A surface that mixes aliphatic side chains with charged groups and exposed backbone poses an awkward chemical problem: a binder has to cover the greasy parts without stranding polar atoms away from water. Such was the site on GroES, the co-chaperonin of Fusobacterium nucleatum subsp. polymorphum. Every structure and binding outcome here was computationally predicted, and none was measured.

The target sequence: MNIKPIGERVLLKPIKKEEKTKSGILLSSKSSNTDTKNEAEVVALGKGEKLEGIKVGDKVIFNKFSGNEIEDGDIKYLIVNADDILAVIE

The starting design, a helical minibinder of 66 residues: SEEAVRRLMREIMLDNRDLYRRGLDIEDIFDLQMEALMYKRQGDYTNAVAVLRRAKRLIAAKRAAQ

Modelled complex:
């Protein structure tokens, strides 16, 4: 299934805890609501001015509780609004 | 305005990248960004902008404090 976001939305693939950041901080949570920010890779982009500066393949930090989870086989993706992308790492 | 919210969020997004690369904690910046998005969803762009300007001031303080 090939998913293309509509509008100012981004399809994200969450980054698993096995990847480390340069600071050594893992942004994935232990399972609490205080860990609402996660890293993901941008897989697809919709359209709009809010997506300027975001490219497919970028690593982003996003608000994980504002998106919709979508499964494609064994892979879980998120569609989030561009406003819910908090940082572009790459 | 909605345009001002968009502009400030993009600026903060780039500022967060810089702070992150320096190893600074940006979790409190994220909390302010989420608060601003709450106001935006309510249509309260005045308060959304105010919160985002607070986030910009907090970013500046973190840069100064190292």

Each variant was built on the best design so far, the parent, and compared with it.

The first variant, R21K/F30I/R41D, altered helices 1 and 2 of a design that could not be reliably placed on the target. Together the edits boosted predicted affinity, and the variant became the parent. Ile30 settled against the target's strand residues Ile61 and Leu86, while Lys21 and Asp41 made no lasting contact. The aliphatic match was a plausible explanation, but no edit was tested alone.

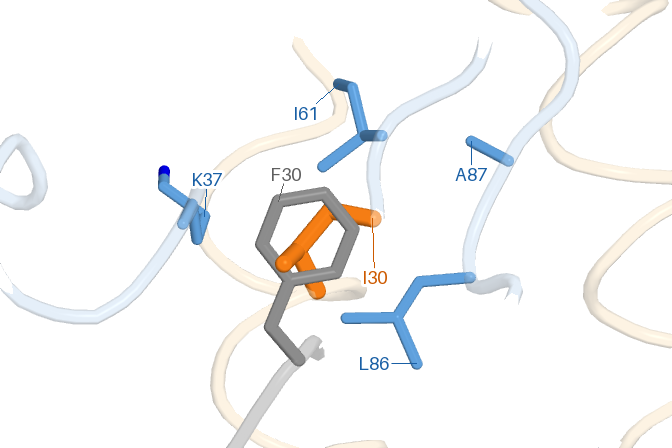
F30I, with the old side chain in gray, the new one in orange, and target Lys37, Ile61, Leu86 and Ala87 in blue. Throughout, dashed lines are the polar contacts of just the one model drawn; the text goes by what most predictions agree on, which may be fewer bonds.

E27Y replaced a helix 2 glutamate that had no regular partner. The variant's predicted affinity was maintained, and the parent stayed. Tyr27 leaned on target Lys37 and hydrogen-bonded to it, but binder Arg17 and Ile30 lost touch with target Val88 and Leu86, respectively, perhaps cancelling any gain.

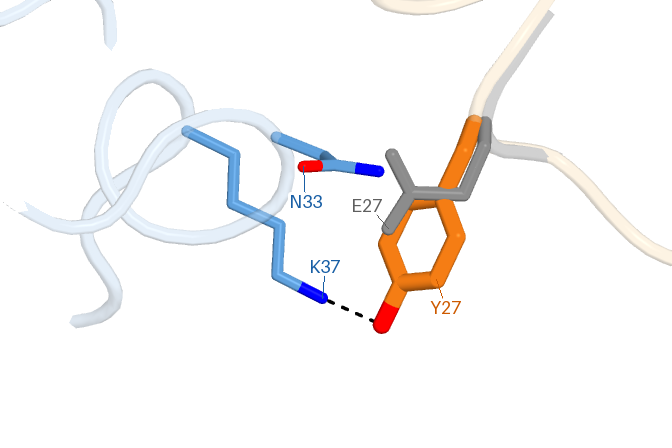
E27Y beside target Asn33 and Lys37.

S1G/M9N/I29T changed two binder residues without stable contacts, along with Met9 in helix 1, which grazed target Asp83 and Leu86. The modelled interaction suffered, and the binder no longer docked convincingly. Making two hydrophobic helix positions polar may have loosened its fold.

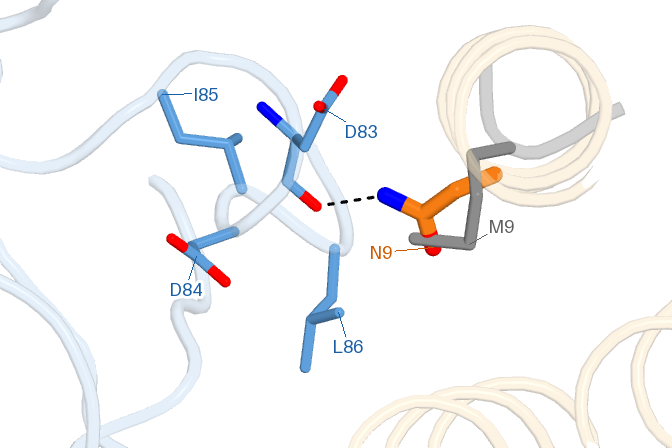
M9N near target Asp83, Asp84, Ile85 and Leu86.

R10H/E27Y revisited the tyrosine and also replaced Arg10 in helix 1, which formed a salt bridge with target Glu52. The pair raised computed affinity and was carried forward. His10 lay against target Lys50 and hydrogen-bonded to the backbone of Glu52, while binder Tyr27 now reached target Ile61. Since E27Y alone had been neutral, the histidine seemed the likelier contributor.

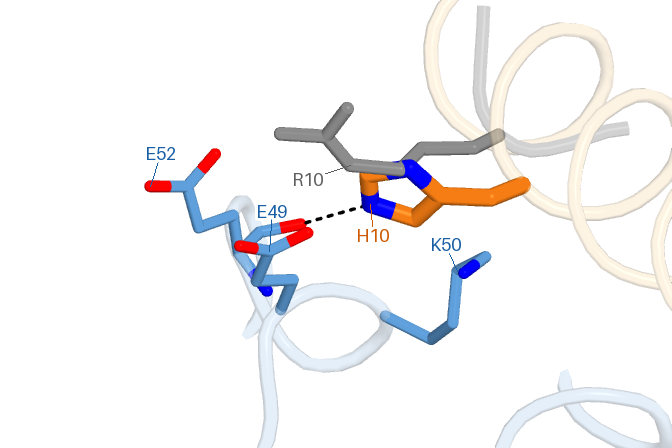
R10H with target Glu49, Lys50 and Glu52.

Y27E took that tyrosine off target Ile61 while keeping the binder's His10. Predicted affinity held, and the parent was retained. Glu27 instead touched target Asn33 and paired with Lys37. With either residue serving at position 27, the preceding gain could reasonably be assigned to R10H.

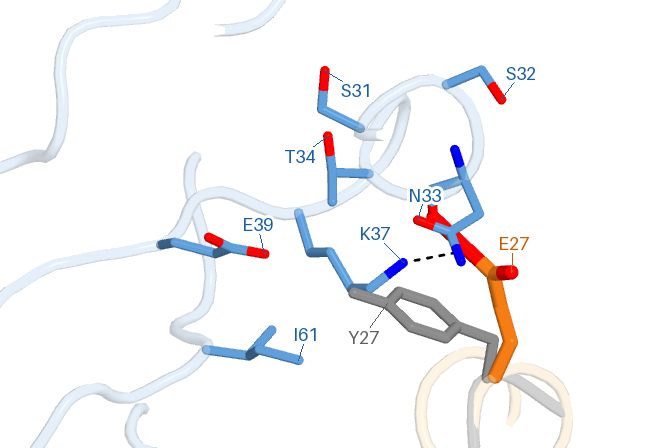
Y27E among target residues including Asn33, Lys37, Glu39 and Ile61.

M34S shortened a helix 2 side chain that spread across target Asn63, Phe65 and Leu86. The computed interaction was essentially unaffected, and the edit was not kept. Ser34 hydrogen-bonded to target Thr36, and binder Lys40 gained a salt bridge to target Asp83, so polar contacts may have made up for the lost packing.

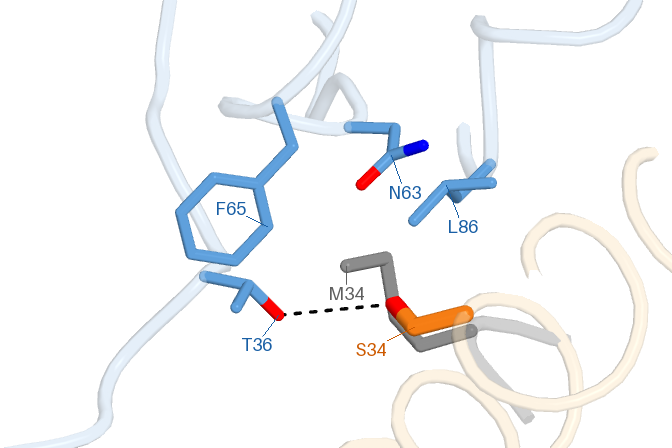
M34S with target Thr36, Asn63, Phe65 and Leu86.

M13G removed the helix 1 side chain that nestled among target Ile54, Ile85, Leu86 and Ala87. The edit severely compromised predicted affinity, leaving no credible binding arrangement. Glycine would both vacate that hydrophobic patch and make the helix more flexible, and either could have contributed.

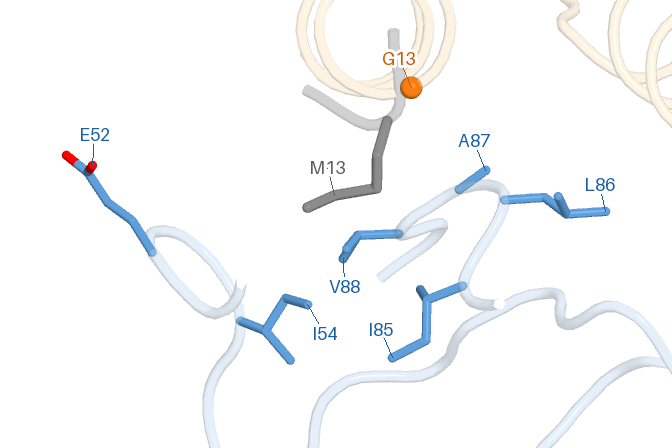
M13G facing target Ile54, Ile85, Leu86 and Ala87.

M13N/Y20W/D25G changed the same methionine, together with Tyr20, which rested on target Ile89, and Asp25, a binder loop residue with no settled contact. Modelled affinity decreased sharply, and the complex became uncertain. A short polar amide was probably a poor substitute for methionine, although the other edits could have shared the blame.

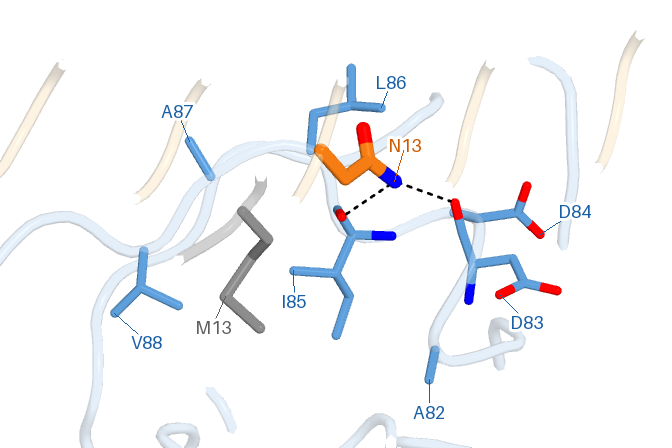
M13N alongside the target stretch from Ala82 to Val88.

H10Y/Y27E/M34I altered the histidine at target Lys50 and Glu52, the tyrosine on Ile61, and the methionine over Asn63, Phe65 and Leu86. The predicted interaction was little changed, so the parent stood. Tyr10 preserved the backbone hydrogen bond, Glu27 paired with target Lys37, and Ile34 met target Thr36, Lys37 and Leu86. A neutral total could, however, have concealed opposing effects.

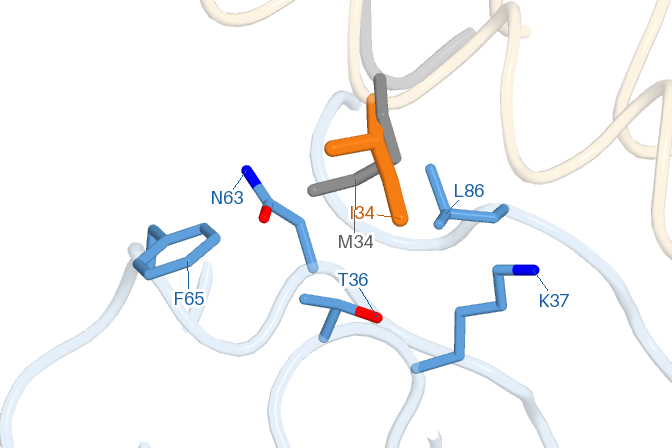
M34I with target Thr36, Lys37, Asn63, Phe65 and Leu86.

I30Y put an aromatic ring where isoleucine contacted target Ile61 and Leu86. The edit compromised computed affinity. Tyr30 kept both partners and added a hydrogen bond to target Asn38, but contacts along helix 1 shifted, with binder Met13 losing target Ala87. The ring may have been too bulky to let both helices sit well, which would also fit the uncertain docking of the starting design with its Phe30.

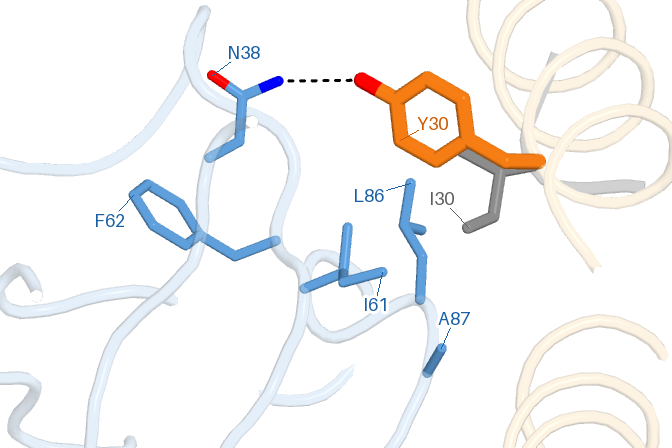
I30Y near target Asn38, Ile61 and Leu86.

H10Y, now alone, replaced the histidine that touched target Lys50 and bonded to the Glu52 backbone. The variant's predicted affinity decreased. Tyr10 hydrogen-bonded to the backbone of target Glu49 and Glu52, yet binder Arg6, Ile30 and Met34 lost contacts with target Glu8, Leu86 and Asn63, respectively. The longer ring perhaps nudged the binder in a way that the accompanying helix 2 edits had earlier accommodated.

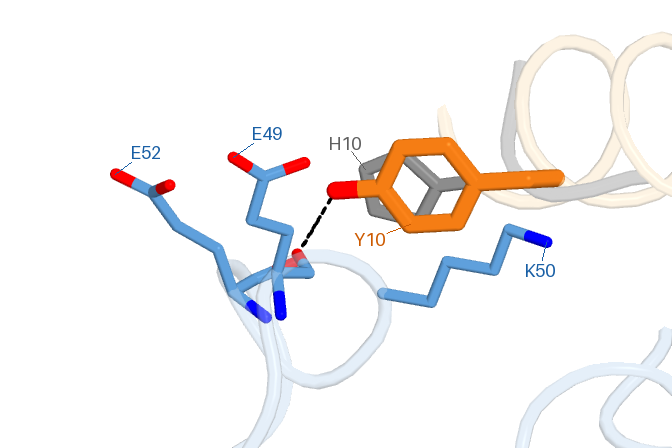
H10Y beside target Glu49, Lys50 and Glu52.

R17F exchanged a helix 1 arginine that lay on target Val88 and hydrogen-bonded to the backbone of Gly53. The modelled interaction benefited, making this the new parent. Phe17 kept only the valine contact, but binder Tyr20 gained a hydrogen bond to the backbone of target Ile89, and binder Met9 and Lys40 engaged target Asp83. A phenyl ring probably suited the valine better because it could cover it without desolvating a charge.

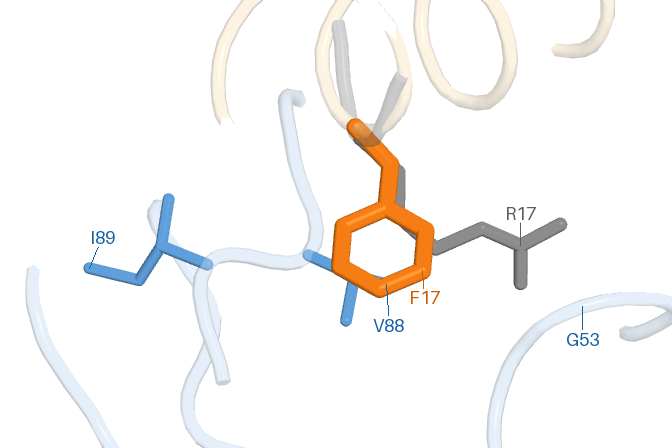
R17F with target Gly53, Val88 and Ile89.

M13Q/F17R/Q33L replaced the methionine on target Ile54, Ile85 and Leu86, the phenylalanine on Val88, and a helix 2 glutamine that touched Leu86 and bonded to its backbone. The combination badly compromised predicted affinity, and no dependable complex emerged. It made two hydrophobic positions polar and removed a hydrogen-bonding amide, so no single cause could be picked out.

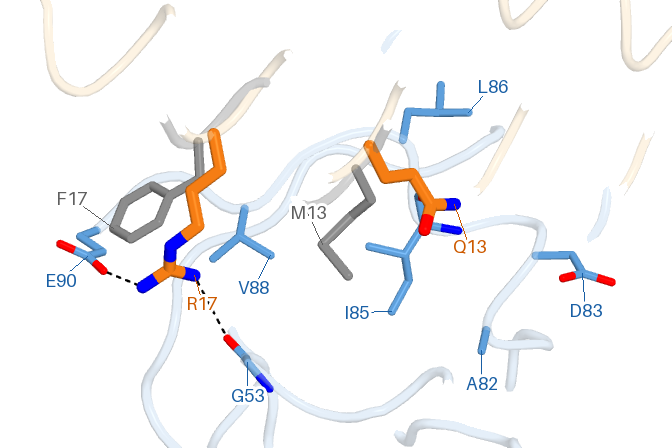
M13Q/F17R near target Gly53, Ile85, Leu86 and Val88.

M13W/F17R enlarged the residue on target Ile54, Ile85 and Leu86 and again restored arginine over Val88. Computed affinity fell steeply. Trp13 still reached the hydrophobic patch, but Arg17 only brushed the valine, binder His10 lost its packing against target Lys50, and binder Arg6 sat unfavorably close to that lysine. The indole may have been too large, though undoing R17F presumably cost something too.

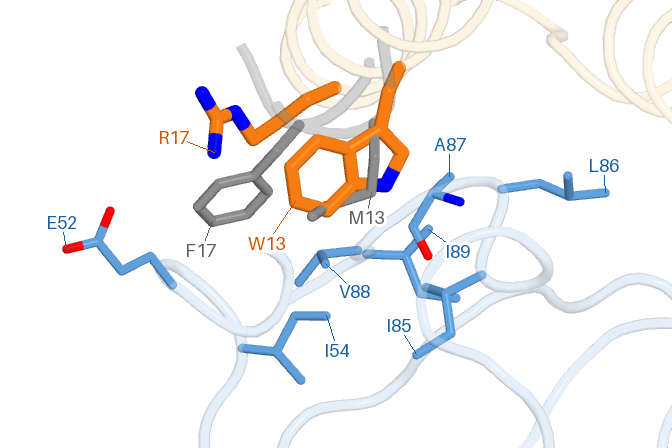
M13W/F17R facing target Ile54 and the stretch from Ile85 to Ile89.

N16V replaced a helix 1 asparagine that hydrogen-bonded to the backbone of target Leu86 and touched Ala87. The predicted interaction suffered. Val16 retained the alanine contact but could not make the bond, and binder Ile30 slipped off target Leu86. The amide apparently served to satisfy backbone polarity amid hydrophobic side chains.

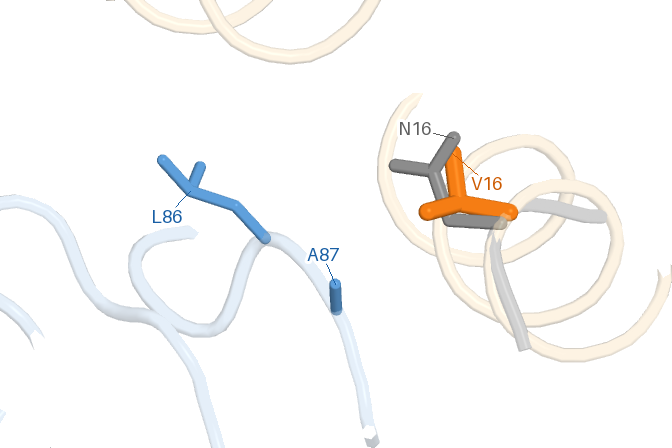
N16V beside target Leu86 and Ala87.

N16R substituted a long, charged side chain for the same asparagine at target Leu86 and Ala87. This edit greatly weakened modelled affinity, and the binder could not be placed with confidence. Arginine can donate hydrogen bonds, but it probably could not fit where the helix ran so close to the target strand.

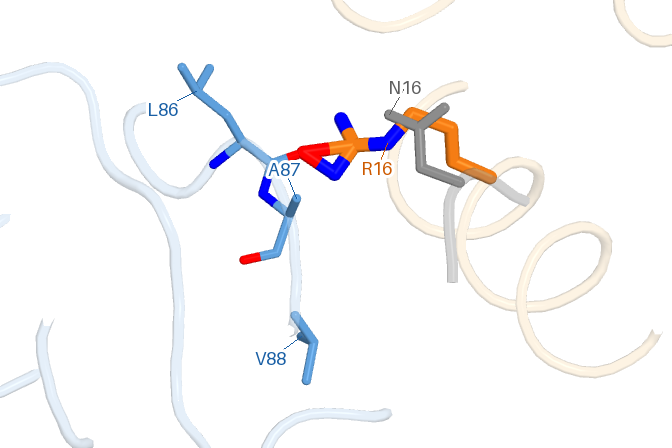
N16R with target Leu86, Ala87 and Val88.

M13I kept a hydrophobic residue at the position contacting target Ile54, Ile85 and Leu86. The variant's predicted affinity decreased drastically, with no well-defined binding mode remaining. Greasiness alone was evidently insufficient: isoleucine branches next to the backbone, and it likely lacked the reach and flexibility of methionine.

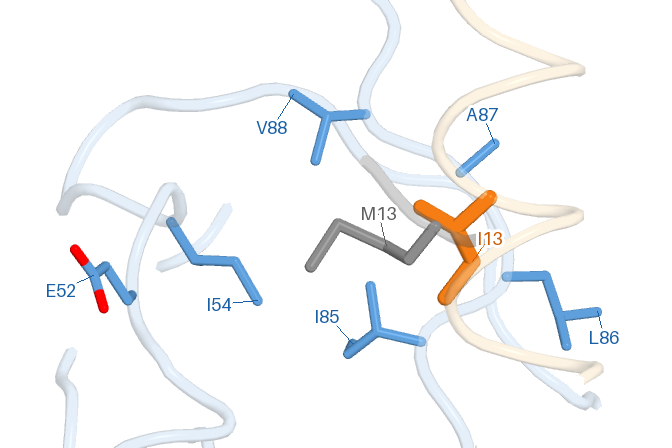
M13I facing target Ile54, Ile85, Leu86 and Ala87.

Y45I changed a helix 3 residue that had no persistent target contact. The computed interaction benefited slightly, and the edit was kept. Ile45 did not engage the target either, and binder Arg6 lost a salt bridge to target Asp83, so the contacts did not explain the gain.

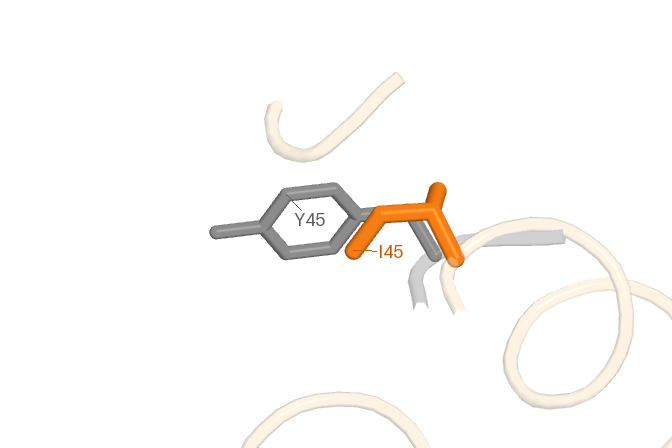
Y45I on the binder, with no target residue near enough to draw.

Y20Q replaced the helix 1 tyrosine that rested on target Ile89 and bonded to its backbone. The edit spared predicted affinity but did not displace the parent. Gln20 still touched Ile89 and bonded instead to the backbone of target Glu90, suggesting that the ring was dispensable if packing and a hydrogen bond remained.

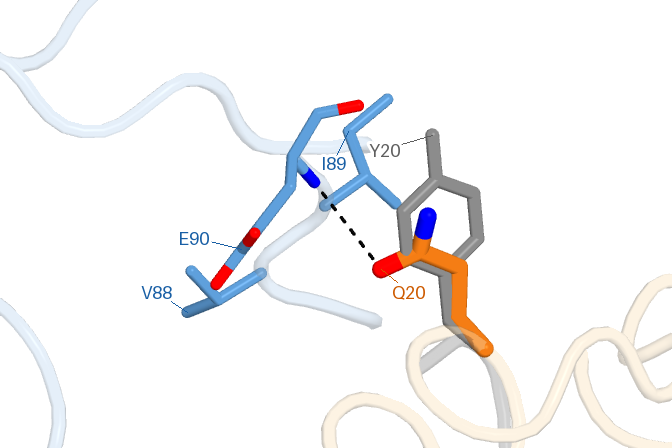
Y20Q near target Val88, Ile89 and Glu90.

The best design was therefore the Y45I variant, carrying R10H/R17F/R21K/E27Y/F30I/R41D/Y45I relative to the start. Its predicted binding was far better than that of the starting design, although the interface was modelled with only moderate confidence.

Its sequence: SEEAVRRLMHEIMLDNFDLYKRGLDIYDIIDLQMEALMYKDQGDITNAVAVLRRAKRLIAAKRAAQ

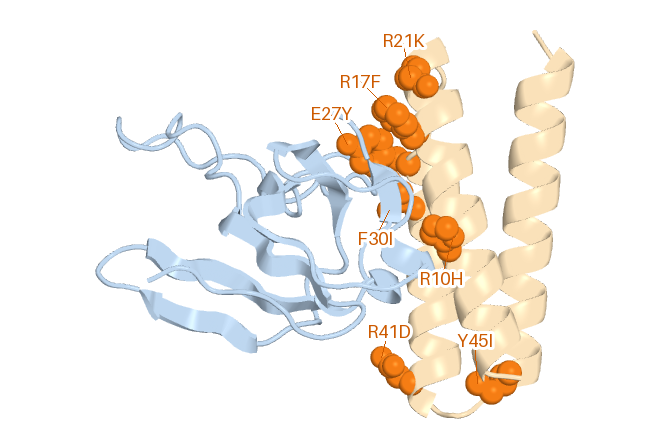
The whole final complex, with the target in pale blue, the binder in pale orange, and side chains that differ from the start as orange spheres.

Overall, the predictions favored a binder that laid two helices over the target's Ile85 to Ile89 segment, covering its side chains while hydrogen-bonding to its backbone. On helix 1, they preferred a flexible, unbranched methionine at position 13, reaching target Ile54 and Ile85; every variant that replaced it fared far worse. They also favored a short amide at 16 for the backbone of target Leu86, phenylalanine over arginine at 17 for target Val88, and a compact histidine at 10 for target Lys50 and Glu52. On helix 2, they favored an aliphatic isoleucine at 30 against target Ile61 and Leu86. Binder Gln33 bonded to the Leu86 backbone, Leu37 touched target Asn63, and Lys40 paired with target Asp83, though none of these was tested alone.

Binder positions 20, 27 and 34 were more forgiving, accepting replacements that found other contacts. What the predictions argued against was removing or branching the side chain at 13, putting valine or arginine at 16, and introducing tyrosine at 30 or, by itself, at 10. In those last cases an extra hydrogen bond came with lost packing elsewhere, and predicted binding was the weaker for the exchange.